The target is a DUF2508 family protein from Anaerotruncus colihominis, or possibly one domain of it: MFKSRQKGKEHMNISTLECIHKLLKDKTEEINKKEREAQKLLYELQESDTADESLIKKQETIANAYEKYYIKLVRALNDFVDQDW

The starting design is a 78-residue minibinder: SDDLAEALEKKLEKAKEAAKQDDNEDVGGVMEEFIEVLEQAIDIVKKAKKLVPDDDSAQKKLKGYMKVLMKILEALKD

In silico complex, binder last:
Amino acid sequence: MFKSRQKGKEHMNISTLECIHKLLKDKTEEINKKEREAQKLLYELQESDTADESLIKKQETIANAYEKYYIKLVRALNDFVDQDW
Amino acid sequence: SDDLAEALEKKLEKAKEAAKQDDNEDVGGVMEEFIEVLEQAIDIVKKAKKLVPDDDSAQKKLKGYMKVLMKILEALKD
Repeated sequence: MFKSRQKGKEHMNISTLECIHKLLKDKTEEINKKEREAQKLLYELQESDTADESLIKKQETIANAYEKYYIKLVRALNDFVDQDW
Repeated sequence: SDDLAEALEKKLEKAKEAAKQDDNEDVGGVMEEFIEVLEQAIDIVKKAKKLVPDDDSAQKKLKGYMKVLMKILEALKD
């Protein structure tokens, strides 16, 4: 039954795999956007003459965490594409 | 297979607990957001595996995605 619908099933399987890839890519971009927003705020705090040093370090920690996870996600996705699965 | 999916769920739960126990609440909060993304991806891969016949070549690619998600979860610990 599923095999007799090979073209429809092949389209569904391609669409399903592309959906997973798109989800991971979209979520990667969400994390990247949060990193960019965190880096922008960090830059603004660093340019302020009155910014609290502990607040600057806190914001730096947040921005670094987003960047760290963004890089890990991108690397893992690239490793998957490079492997013959 | 079921073993890989079970291992993923176990690592996901351990990652959630680690994020809540992180000494730095800001880092823990960022980790929780990241884990939520991975949980959504895991759910989609699991649903896709149910729709694809066991002997279909797409099952190999879906298993590959589960391994990528496992690798990402393991990387959260460094």

The site is mostly helical, with nonpolar and aromatic target residues such as L17, I20, Y69, L73 and F80 alongside the charged K27, K34 and D79. The binder meets it mainly through its second and third helices. All structures here are predictions, and every outcome is computed from their interfaces rather than measured. Each variant is compared with its parent, the best design up to that point.

## Variant 1: Y65E

In binder helix 3, Y65 lies against target L17, I20 and F80. Replacing it with glutamate leaves computed binding about the same, and the parent stays. E65 still reaches target L17 and I20, and exchanges F80 for W85, which suggests that an aromatic ring is dispensable in this setting.

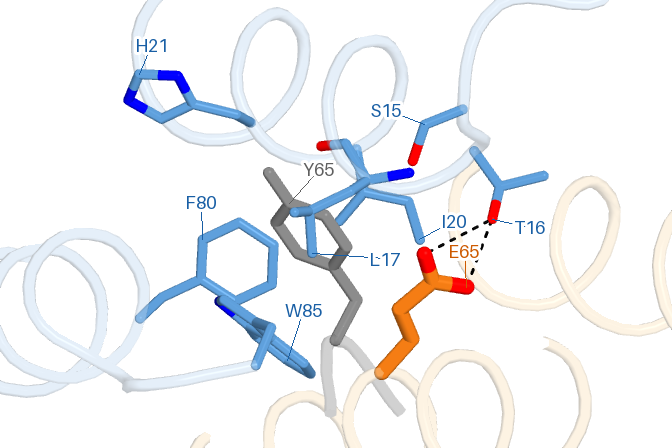
Y65E, with the old side chain in gray, the new one in orange and target residues, including L17, I20, F80 and W85, in blue. Throughout, dashed lines are the polar contacts of just the one model drawn; the discussion ignores those that don't recur across predictions.

## Variant 2: L76M

Methionine replaces L76, which rests on target Y69 near the end of binder helix 3. The variant comes out level in the prediction, so leucine is retained. M76 touches the same tyrosine, and one flexible nonpolar side chain apparently stands in for the other.

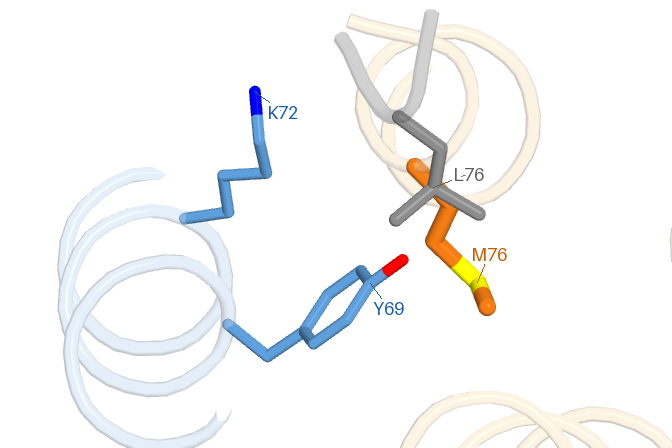
L76M beside target Y69 and K72.

## Variant 3: D26Y

D26, in binder helix 2, forms a salt bridge with target K58 and touches I62. With tyrosine here, the design is about as likely to bind, by the model, and the parent is unchanged. Y26 packs against both target residues and hydrogen-bonds to the lysine, perhaps compensating for the lost charge pair.

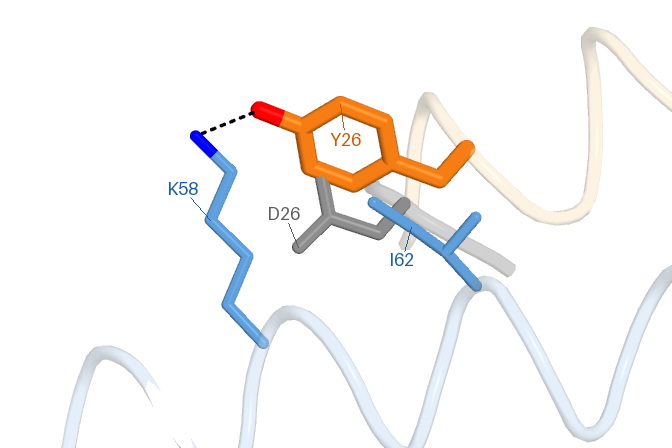
D26Y with target K58 and I62.

## Variant 4: Q40M

Binder Q40, a helix 2 residue that only grazes target L23, becomes methionine. Computed binding goes up, and Q40M is carried forward.

M40 makes scarcely any contact with target L23 either, but the binder shifts as a whole. Binder L38 now meets target L24, and binder D26 gains a backbone hydrogen bond with target Y66. Against this, binder I72 leaves target A76, and binder D56 approaches the like-charged target E10. The gain probably reflects the new pose, since the methionine's own contacts do not explain it.

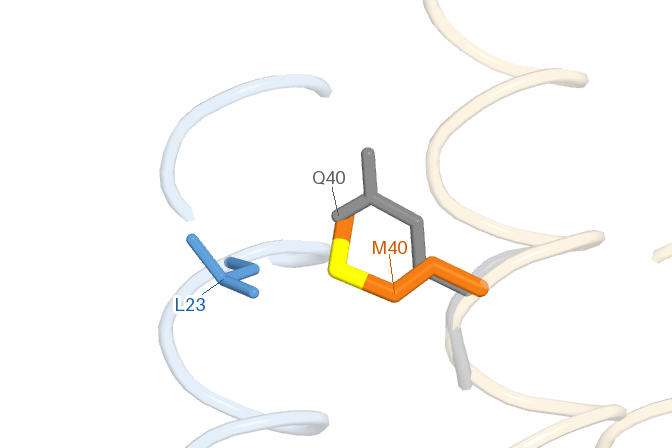
Q40M near target L23, with the old binder laid onto the new pose.

## Variant 5: E33I

Isoleucine replaces E33 of binder helix 2, which now pairs with target K27 while lying near the acidic E30. The variant comes out behind in the prediction and is dropped. I33 touches target K34, and the pose moves, breaking the hydrogen bond between binder D26 and target Y66. The salt bridge may help position the helix despite the nearby repulsion.

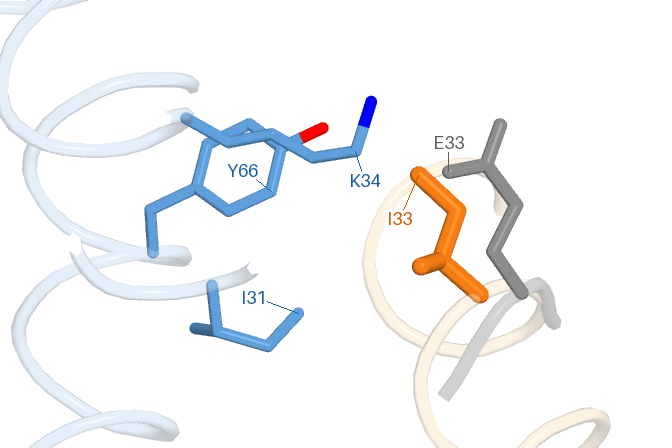
E33I with target I31, K34 and Y66, the old binder superimposed on the new pose.

## Variant 6: L62V

L62 in binder helix 3, only marginally in contact with target L17, is shortened to valine. Predicted binding is essentially unchanged, and the parent keeps leucine. V62 has no consistent target partner, but there seems to have been little to lose.

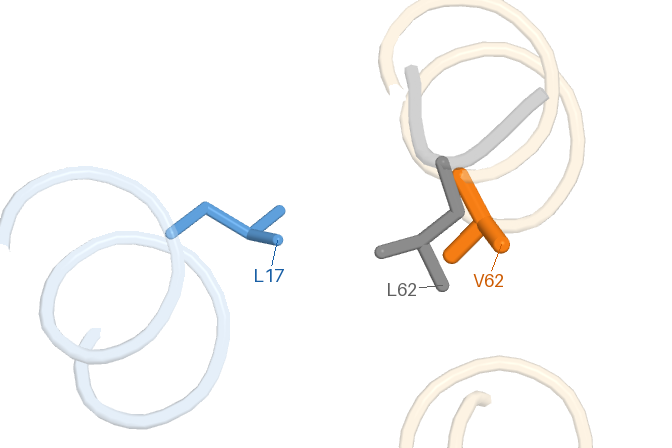
L62V near target L17.

## Variant 7: V27A

Early in binder helix 2, V27 sits among target I62, A65, Y66 and Y69. Trimming it to alanine is predicted to impair binding, so valine stays. A27 merely brushes target A65 and Y69, and the binder settles differently. The two extra methyl groups of valine probably help seat this end of the helix.

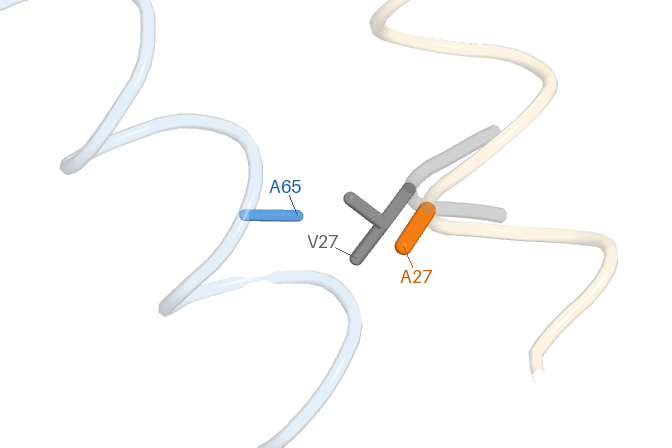
V27A beside target A65, with the old binder overlaid on the new pose.

## Variant 8: I44T

Threonine replaces I44, which contacts target T16 and I20 from binder helix 2. This design is more likely to bind, by the model, and becomes the parent. T44 lies against target T16 and L17. No new hydrogen bond appears, so the benefit may come from a smaller branched side chain fitting more easily against the target helix.

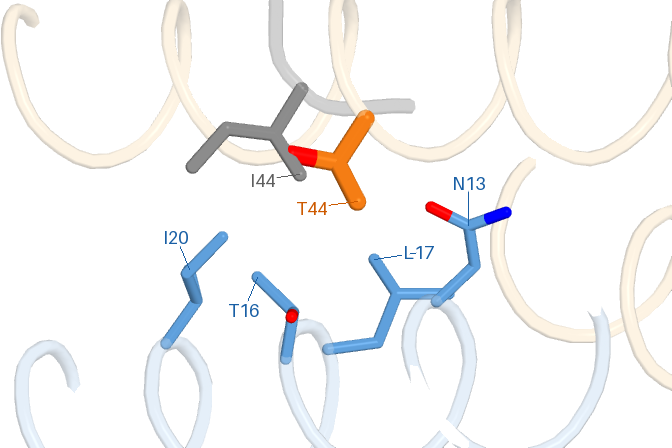
I44T among target N13, T16, L17 and I20.

## Variant 9: V68N

V68 of binder helix 3, resting against target F80, is changed to asparagine. The variant comes out ahead in the prediction, and V68N joins Q40M and I44T in the parent. N68 keeps the same partner, while binder K61 loses touch with target I14. A neutral amide may suit the polar surroundings of target D79 and Q83, although the contacts alone do not account for the gain.

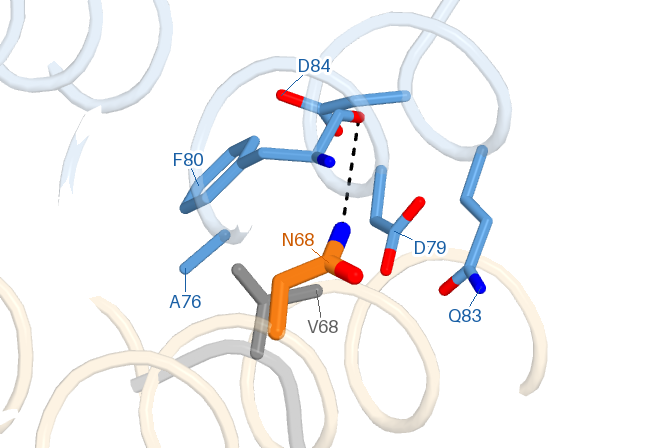
V68N with target A76, D79, F80, Q83 and D84.

## Variant 10: L76I

Binder L76, now touching both Y69 and L73 of the target, is exchanged for its isomer isoleucine. Computed binding goes down, and leucine remains. I76 reaches only target L73, and the salt bridge from binder K71 to target D79 disappears. Since methionine was tolerated earlier and kept target Y69, branching next to the backbone may be the difficulty.

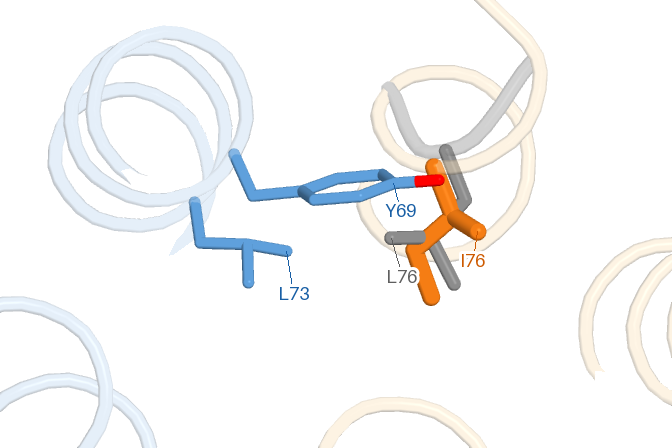
L76I against target Y69 and L73.

## Variant 11: A75I

In binder helix 3, A75 lies against target K72. Isoleucine at this position makes the design less likely to bind, by the model, and is not kept. I75 adds a contact with target L73, but binder V27 loses target Y69 and binder Y65 loses its hydrogen bond to the target L17 backbone. The added bulk plausibly disturbs the fit elsewhere.

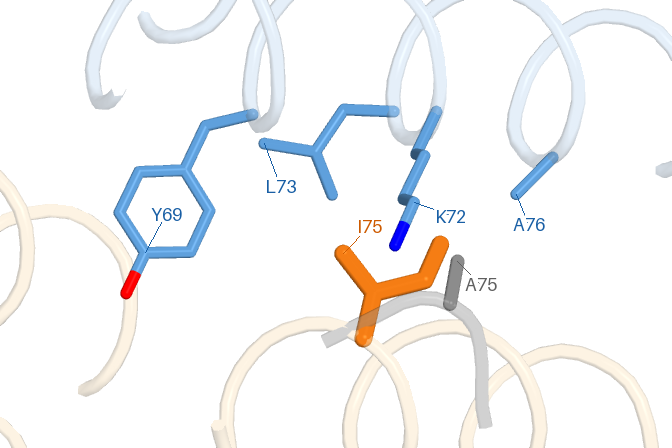
A75I with target Y69, K72, L73 and A76.

## Variant 12: M31K

Lysine replaces M31, which packs from binder helix 2 against target I31 and Y69. Computed binding falls sharply, and the parent stands. K31 retains only target Y69, and binder M40, A48 and L51 lose contacts farther along the helix. A charged group is probably costly to bury in this nonpolar patch.

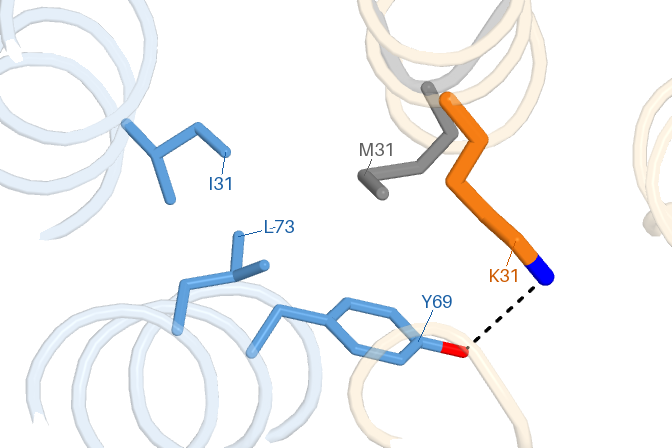
M31K among target I31, Y69 and L73.

## Variant 13: A75D

Binder A75, in contact with target K72, now becomes aspartate. The variant comes out far behind in the prediction and is discarded. D75 makes a backbone hydrogen bond with that lysine but no salt bridge, while binder M31, M40 and A48 lose contacts. Together with A75I, this suggests that the position suits a small side chain, even beside a potential charge partner.

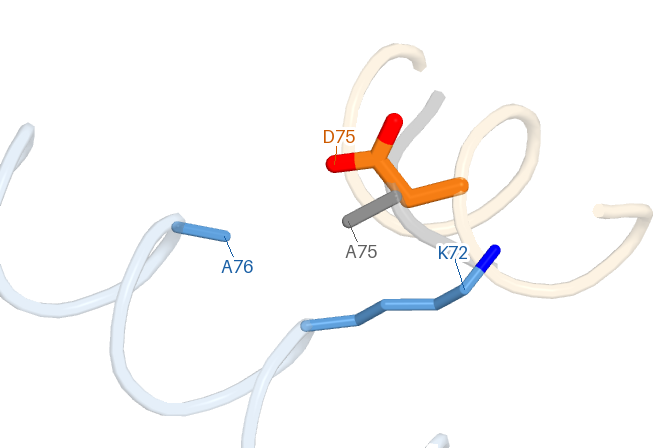
D75 of variant A75D, beside target K72 and A76.

## Variant 14: L38A

L38 in binder helix 2 leans on target L24. Its replacement by alanine is predicted to impair binding severely, so leucine is retained. A38 hardly reaches the target leucine, and binder M40 parts from target I20. The shorter side chain likely leaves a gap in the hydrophobic middle of the interface.

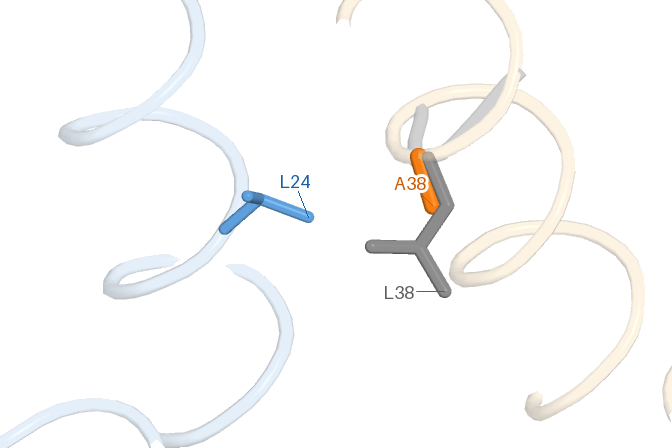
L38A facing target L24.

## Variant 15: Y65I

Isoleucine replaces binder Y65, which in this parent touches target L17 and F80 and hydrogen-bonds to the L17 backbone. By the model, the variant is much less likely to bind, and tyrosine stays. I65 contacts only target W85. Glutamate, tolerated in the starting design, still reached target L17, so length and a polar tip may matter more than hydrophobicity, although the two variants had different parents.

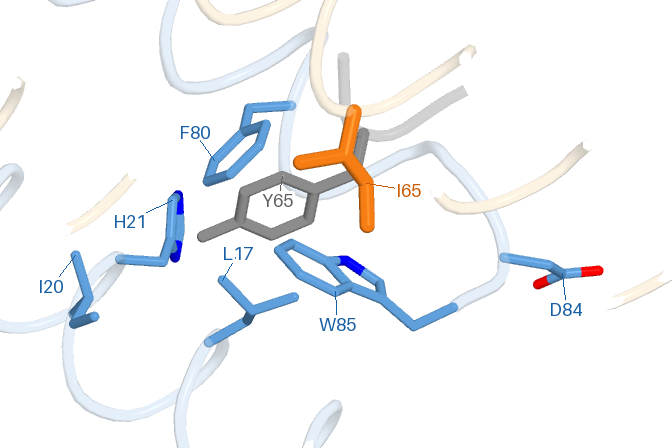
Y65I with target L17, I20, H21, F80, D84 and W85.

## Variant 16: K71I

K71 of binder helix 3, the salt-bridge partner of target D79, is changed to isoleucine. Computed binding drops steeply, and the replacement is rejected. I71 finds no lasting contact, and binder M31, M40 and V45 also lose packing. The lysine's reach and positive charge appear to secure this side of the interface.

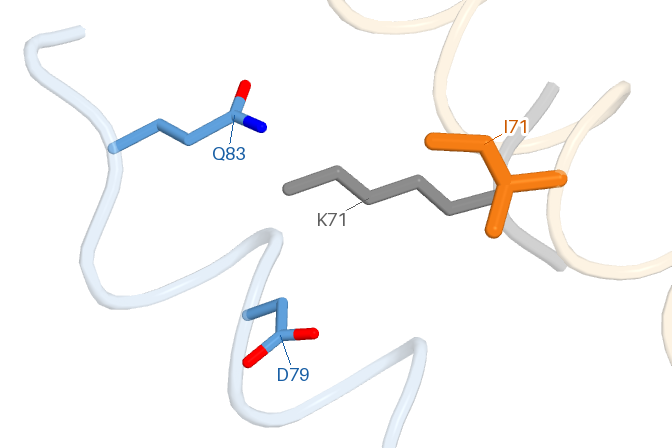
K71I near target D79 and Q83.

## Variant 17: N68K

Binder N68, lying on target F80, becomes lysine. The prediction puts this variant behind the parent, which keeps asparagine. The new lysine touches target F80 and W85, but binder K71 no longer pairs with target D79. A second positive charge one helical turn away may unsettle that salt bridge.

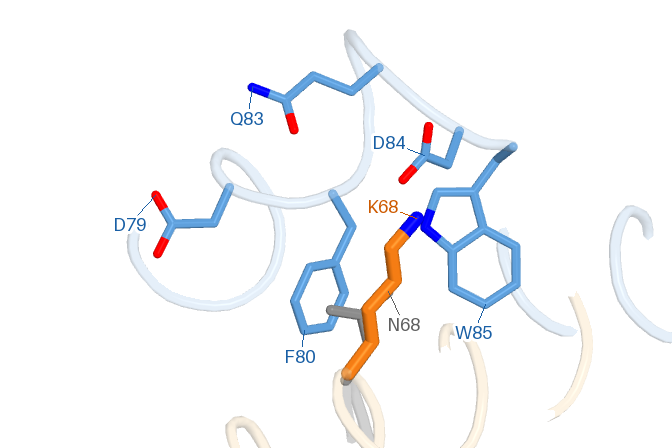
N68K with target D79, F80, Q83, D84 and W85.

## Variant 18: L51H

At the end of binder helix 2, L51 rests on target K9 and makes a backbone hydrogen bond with target Q6. Histidine here is predicted to impair binding greatly and is not adopted. H51 has no stable target contact, and neighboring binder V52 loses target E10. The rigid, polar ring may fit the lysine's hydrocarbon stem less well than leucine does.

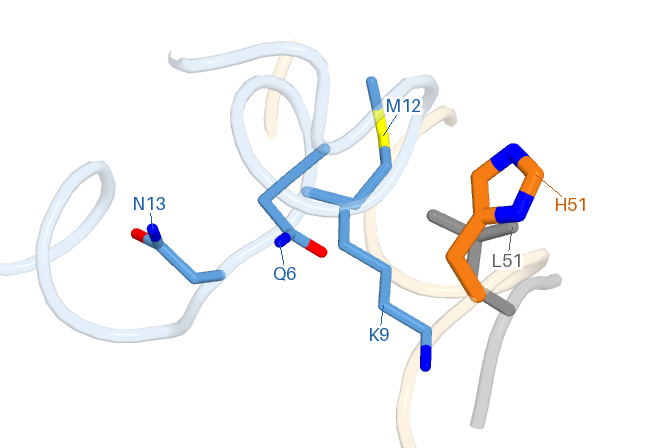
L51H near target Q6, K9, M12 and N13.

## Variant 19: T44I

Binder T44, now against target T16, L17 and I20, reverts to isoleucine. Computed binding goes down by a wide margin, so threonine stays. I44 touches only target I20, and binder V37, M40 and V45 each lose a contact. As I44T also suggested, the larger side chain seems to keep this stretch of helix from sitting closely.

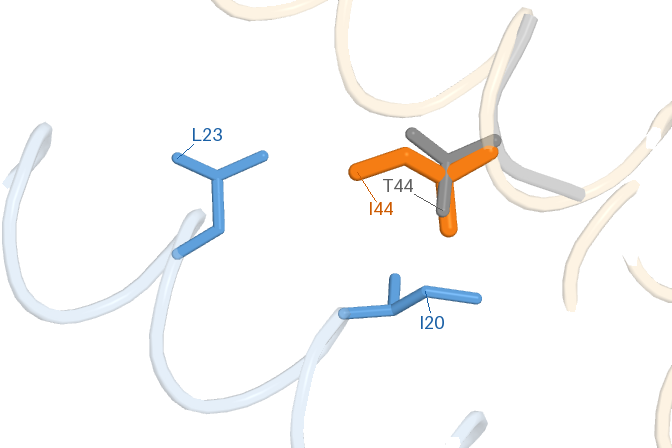
T44I with target I20 and L23, the old binder laid onto the new pose.

## The resulting design

The best design carries Q40M, I44T and V68N. It comes out far ahead of the starting design in the prediction, and its interface is modelled with confidence.

Its sequence is: SDDLAEALEKKLEKAKEAAKQDDNEDVGGVMEEFIEVLEMAIDTVKKAKKLVPDDDSAQKKLKGYMKNLMKILEALKD

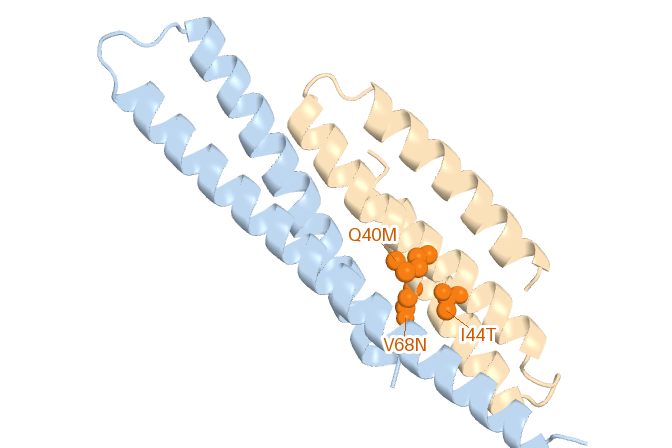
The whole final complex, with the target in pale blue, the binder in pale orange and the side chains that differ from the start as orange spheres.

The predictions favor a nonpolar ridge along binder helix 2, with V27 on target Y66 and Y69, M31 on target I31 and Y69, L38 on target L24, and L51 on target K9. Methionine is preferred to glutamine at binder position 40, where it ultimately meets target I20, and the compact threonine is preferred to isoleucine at 44.

On binder helix 3, they favor a residue at 65 that reaches target L17, as tyrosine does, a neutral amide at 68 beside target F80, a small residue at 75, and leucine or perhaps methionine at 76. Two salt bridges complete the interface, from binder E33 to target K27 and from binder K71 to target D79.

By the same predictions, the binder replacements to avoid are those that shorten 27 or 38, put a charge at 31 or a polar ring at 51, enlarge 44 or 75, place isoleucine at 65 or 76, or break either salt bridge. An extra local contact, as with A75I or N68K, does not ensure better computed binding when others are lost across the interface.